The binder, a 91-residue minibinder, covers a patch of loops and neighboring strands on (3S)-malyl-CoA thioesterase from Bartonella, where exposed hydrophobic side chains lie near glycines and positively charged residues.

Target sequence: MIENVPFCGEFIGHVHHLFARVYFADTDFTGVVYHARYLEFLERGRSEFIRLSLRNHKELANGEQSEKSGWVVHKMAISYHKSAHFDDILNIRTSIIKMGGARLVMAQKIFREDVLLVSAEVQLALVNSQGFPQRIPDEFIESWNVMIAGK

Starting binder sequence: MEKVKEVYENLDLEQLESLRDVLQDMYDNAEDFDSEDLEAGYEAIGYVLGAPDMSEEIDDAAGEDGDVEARLEVIEKMLELIEEQIEELRQ

Predicted complex (target, then binder):
């Protein structure tokens, strides 16, 4: 049951869970989620992961994008295992695989109940307000390293 | 490293210092990464800069099957070139 899940999602261990309902705007005429919509569900998961995990760092507490910096998706590998349909409740799970070497690598999965629908690996680069490459701040590294080594 | 130098010549001092910090971080933490991680780092930088020719040149310099050491040598050269450009701008 999802009746008391925060709108920003929640961490269970080192995995962030965001719940979203599929609406007609997400589907084609048959009620099947159009494949490009999964990219937006995944982006929301990443944004809420970053927002919640960095809430004590005001400069980037707004998810993937802020006035001072942003995360640019450089590469994404996505696999579609099963379809989602209108009114399904999706569980978007996000975790960090590794970071450094100019990038952050996240693993994401979308479930309907216990059924895996989509899996992805996403590589992001940090850029400043002018879109230029920026080193990941030490404070972010400290916050996220414990999530990689632990689980 | 002609493409790398071309990119650097079009950057201002603040941009060069930011890029140097990224490259230095890649170099200093290389023990935590394999060869593919370093390659992905180059590609990310090239993508963000809109300079895919630079990324291709860097890959060529390290070799198709370049190991960590080969890729670190390329990063070290990139750091040398960026310091030269920074010094030139400060004159």

At the start, binder helix 2 lies along the target loop from F132 to R135, while helix 3 reaches target H74, K98, R103 and P133. All structures and binding effects here are a prediction model's plausible estimates, not measurements. Each design makes one substitution in the current lead, the best binder so far.

## Design 1: L11F

Problem: Binder L11, in a loop, rests against target F132. Is L11F predicted to be deleterious to binding?

Solution: No, it is about neutral. F11 still meets target F132, but binder S18 and L19 lose contact with that ring, perhaps offsetting any benefit of a larger side chain. L11 stays.

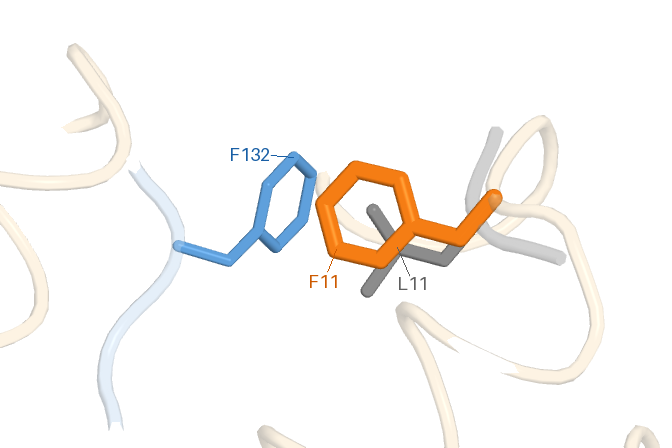
L11F beside target F132, with the old side chain in gray, the new one in orange and the target in blue. The close-ups each come from a single predicted structure, whose polar contacts are dashed; some don't hold up in repeat predictions, and the text doesn't count them.

## Design 2: F33Y

Problem: Binder loop residue F33 lies over target G100 and G101. Does F33Y make the modelled binder stickier?

Solution: No, it is predicted to be about equally sticky. Tyrosine keeps both contacts and adds a hydrogen bond to the target G101 backbone, which may merely replace a bond to water. F33 stays.

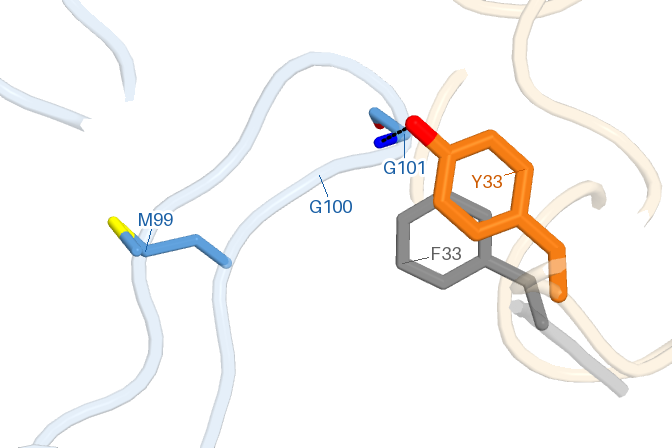
F33Y with target M99, G100 and G101.

## Design 3: L19S

Problem: Binder L19, in helix 2, sits against target F132. Does L19S make for a weaker predicted binder?

Solution: Yes, a far weaker one in the model. No reliable bound arrangement emerges, so the new contacts are unknown. Small, polar serine probably removes hydrophobic support for the interface or the binder's own fold. L19 stays.

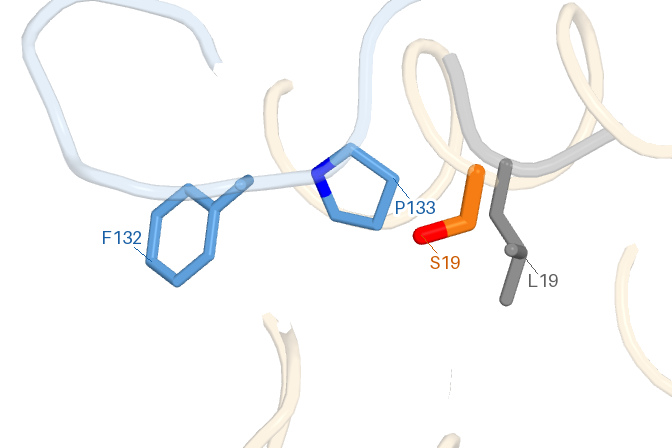
L19S with target F132 and P133.

## Design 4: D37T

Problem: Binder D37, in helix 3, forms salt bridges with target K98 and R103 and a backbone hydrogen bond with R103. Would D37T be worth keeping for predicted binding?

Solution: No, computed binding declines. Threonine only grazes target K98, G100, G101 and R103, and losing a negative charge beside this basic patch is the likely cost. D37 stays.

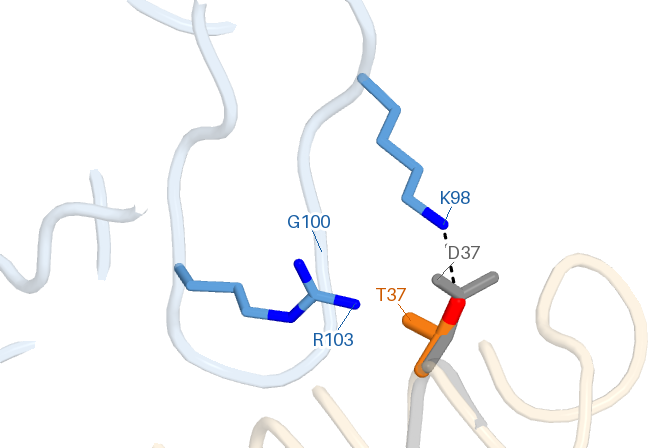
D37T with target K98, G100 and R103.

## Design 5: G41Y

Problem: Binder G41, in helix 3, scarcely reaches target G101, A102 and R103. Say whether G41Y hurts or helps modelled binding.

Solution: It helps. Tyrosine settles against target A102 and P133 and hydrogen-bonds to the P133 backbone. The binder shifts: its E14 and S18 gain hydrogen bonds to target Q130 and N128, respectively, while its L11 leaves target F132, S18 releases P133, and V22 leaves A102. Filling the space beside glycine plausibly outweighs those losses. G41Y enters the current lead.

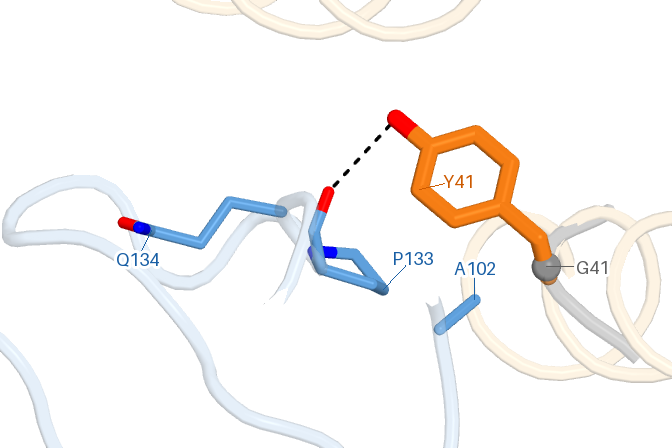
G41Y with target A102, P133 and Q134, the old binder overlaid on the new pose.

## Design 6: N29D

Problem: Binder N29, in helix 2, leans on target R135. True or false: N29D weakens predicted binding.

Solution: True, and by a large margin. Aspartate keeps the contact and even adds a salt bridge with target R135, so the contacts do not explain the decline. Repulsion from nearby binder D25 and D32 is one possibility. N29 stays.

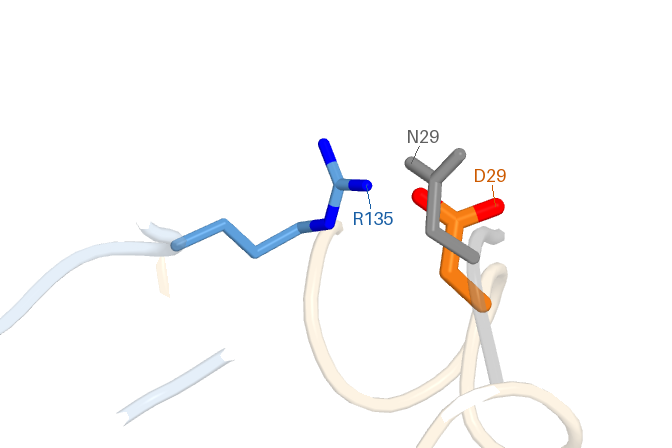
N29D with target R135.

## Design 7: D37E

Problem: In the current lead, binder D37 touches target G100, hydrogen-bonds to the G101 backbone and forms a salt bridge with R103. Is D37E expected to be deleterious to binding?

Solution: Yes, it is. Glutamate preserves the contacts with both target glycines but loses the salt bridge. Since the charge is unchanged, the extra methylene probably misplaces the carboxylate. D37 stays.

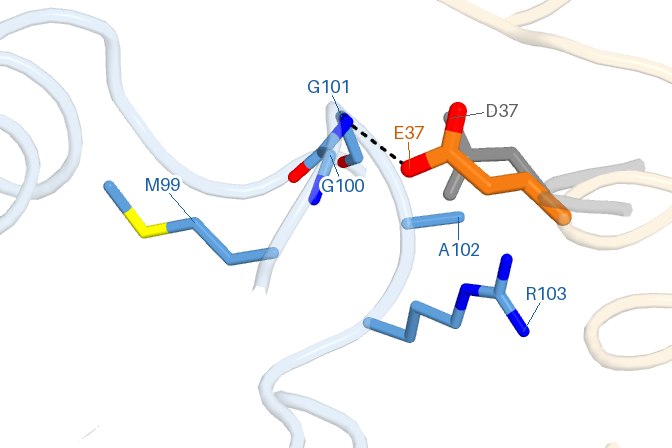
D37E with the target stretch from M99 to R103.

## Design 8: D32Q

Problem: Binder D32, in helix 2, sits near another negative charge, target D138. Does D32Q make the binder stickier in the model?

Solution: No, predicted stickiness is about the same. Glutamine removes the like-charge pairing but only brushes target G101, R135 and D138. The repulsion may have cost little to begin with. D32 stays.

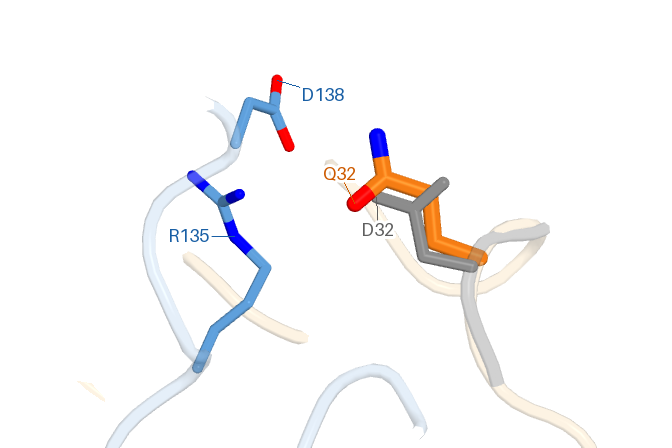
D32Q with target R135 and D138.

## Design 9: D37N

Problem: Binder D37 still engages target G100, the G101 backbone and the charge of R103. Does D37N make this a weaker binder by prediction?

Solution: Yes, computed binding is weaker. Asparagine touches target G100 and hydrogen-bonds to the A102 backbone, but cannot form a salt bridge. Together with threonine and glutamate, it suggests that this position needs both the charge and the length of aspartate. D37 stays.

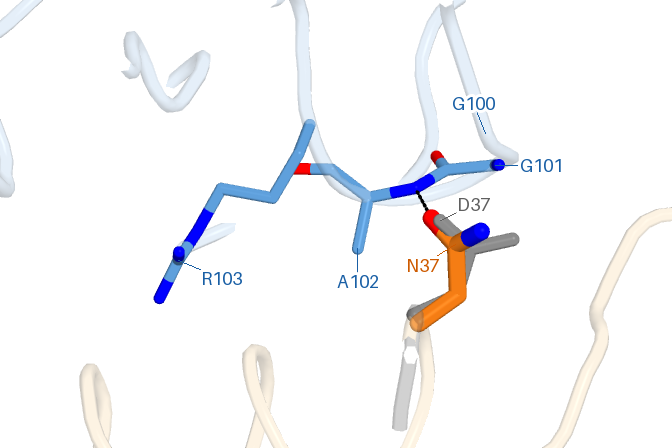
D37N with target G100, G101, A102 and R103.

## Design 10: Y41N

Problem: Binder Y41 covers target A102 and P133 and bonds to the P133 backbone. If Y41N were adopted, would predicted binding justify keeping it?

Solution: No, modelled binding declines. Asparagine contacts target R103 instead, and the binder shifts, recovering some starting contacts but losing its hydrogen bonds to target N128 and Q130. A short polar side chain seems a poor substitute for the ring's hydrophobic bulk. Y41 stays.

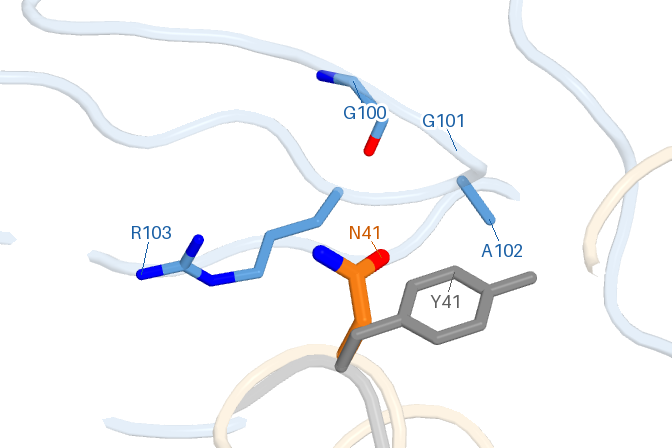
Y41N with target G100 through R103, the old binder overlaid on the new pose.

## Design 11: A44L

Problem: Binder A44, in helix 3, meets target H74 and P133. Say whether A44L hurts or helps predicted binding.

Solution: It helps. Leucine has the same partners and probably fills the space between their rings more completely. Elsewhere, binder D34 gains a salt bridge with target R103 and binder D37 bonds to the target A102 backbone, although binder E14 and Q15 lose some packing. A44L joins G41Y in the current lead.

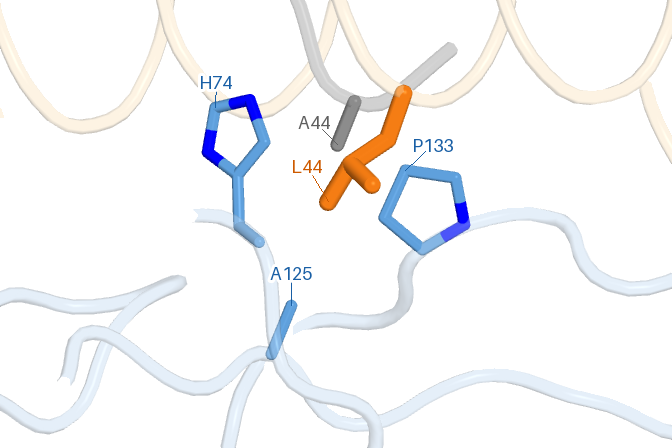
A44L with target H74, A125 and P133.

## Design 12: Y41E

Problem: Binder Y41 now rests on target P133 alone. True or false: Y41E makes the modelled binder weaker.

Solution: True, it is predicted to be much weaker. Glutamate forms a salt bridge with target R103, but the binder moves. Some starting contacts return, while binder S18 loses target N128 and Q130, and binder N29 loses target R135. The charge pair apparently cannot repay abandoning the nonpolar contact with P133. Y41 stays.

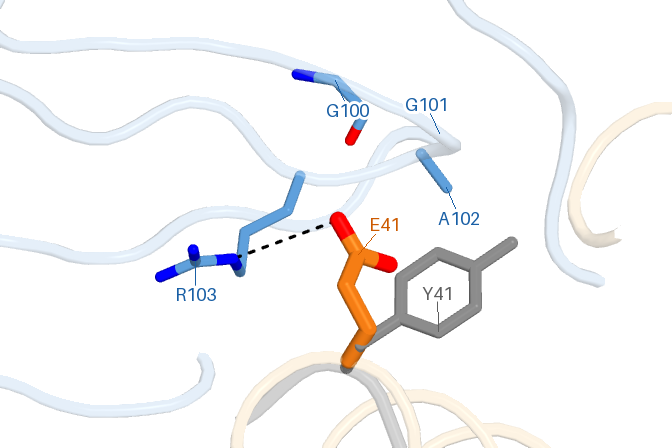
Y41E with target G100 through R103, the old binder overlaid on the new pose.

## Design 13: Y41M

Problem: Binder Y41 still lies against target P133. Is Y41M deleterious to computed binding?

Solution: No, it is predicted to be advantageous. Methionine contacts both target A102 and P133, while binder D32 and A40 gain packing against target R135 and R103, respectively. A flexible hydrophobic chain may fit more snugly than a rigid ring, and tyrosine's hydroxyl appears dispensable. M41 replaces Y41 in the current lead, alongside L44.

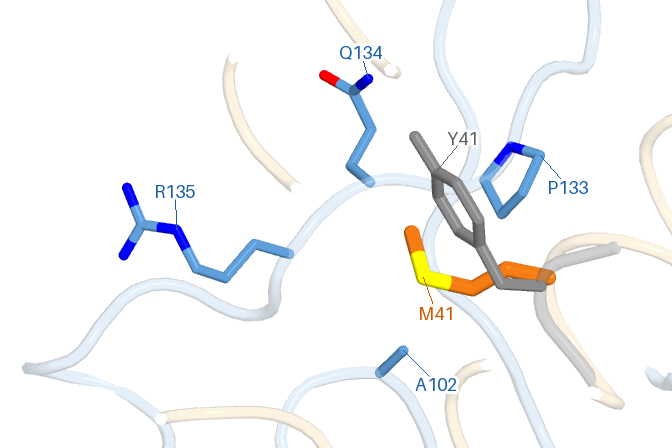
Y41M with target A102, P133, Q134 and R135.

## Design 14: S18E

Problem: Binder S18, in helix 2, hydrogen-bonds to target N128 and touches Q130 and F132. Is S18E expected to make the binder stickier?

Solution: No, the prediction is less sticky. Glutamate keeps those partners, and binder V22 gains contact with target F132. However, binder E14 loses its hydrogen bond to target Q130, and binder D25 its salt bridge with target R135. The longer, charged side chain may unsettle the helix's other interactions. S18 stays.

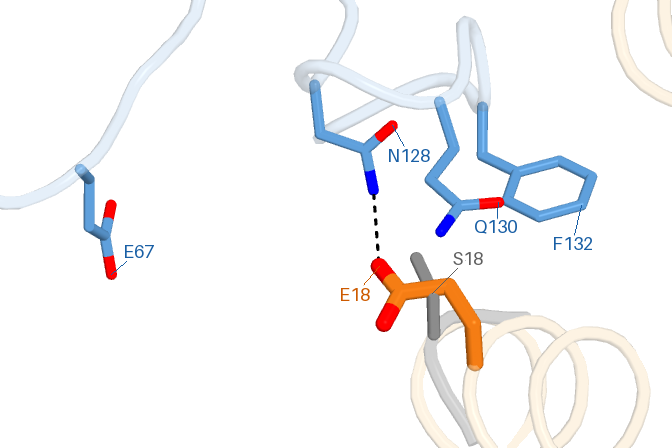
S18E with target E67, N128, Q130 and F132.

## Design 15: L49F

Problem: Binder L49, in helix 3, presses against target F132. Does L49F make for a weaker binder in the model?

Solution: Yes, predicted binding is far weaker. Phenylalanine still meets target F132, but neighboring binder V48 no longer does. The bulkier ring may crowd this hydrophobic cluster, though that lost contact hardly explains so large a decline. L49 stays.

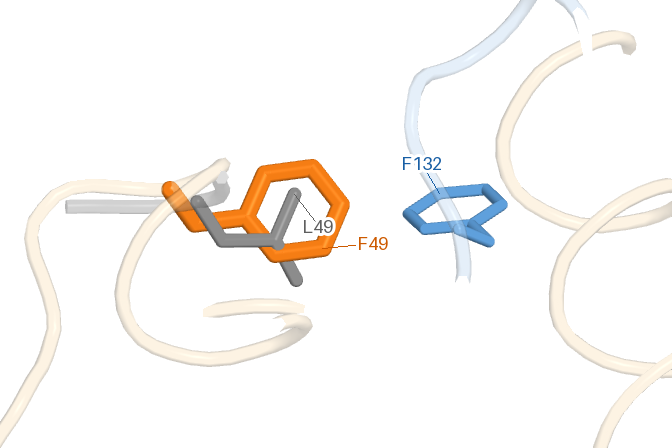
L49F with target F132.

## What the target favors

The best design is design 13, which differs from the start by G41M and A44L. It is predicted to bind far better than the starting binder, and its interface is modelled with confidence.

Final binder sequence: MEKVKEVYENLDLEQLESLRDVLQDMYDNAEDFDSEDLEAMYELIGYVLGAPDMSEEIDDAAGEDGDVEARLEVIEKMLELIEEQIEELRQ

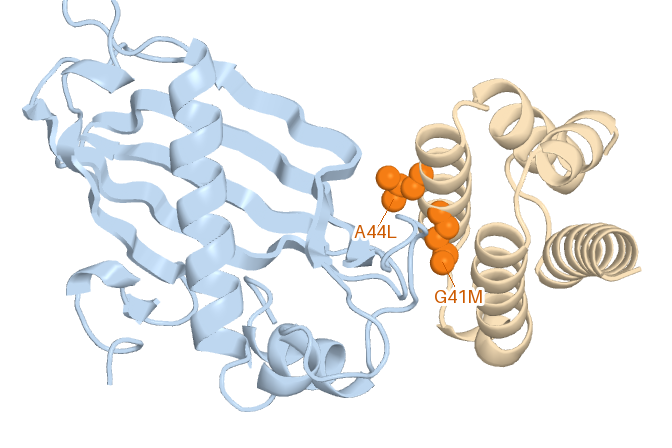
The final complex, with the target in pale blue, the binder in pale orange and the G41M and A44L side chains as orange spheres.

The predictions favor a hydrophobic center built around target F132 and P133. Binder position 41 does best with a sizable nonpolar side chain reaching target A102 and P133, with methionine ahead of tyrosine, and position 44 prefers leucine to alanine against target H74 and P133. Leucines at binder positions 19 and 49 suit target F132.

Around that center, the predictions favor short polar side chains: binder D37 for target R103 and the adjacent loop backbone, binder S18 for target N128, and neutral binder N29 against target R135. Binder positions 11, 32 and 33 each tolerate the one substitution tried, without gain.

By these predictions, the changes to avoid in the binder are serine at 19, phenylalanine at 49, short polar or acidic residues at 41, added negative charge at 18 or 29, and altered length or charge at 37. A new salt bridge or hydrogen bond alone does not ensure better predicted binding here; the gains all come with substitutions that place nonpolar bulk against target P133.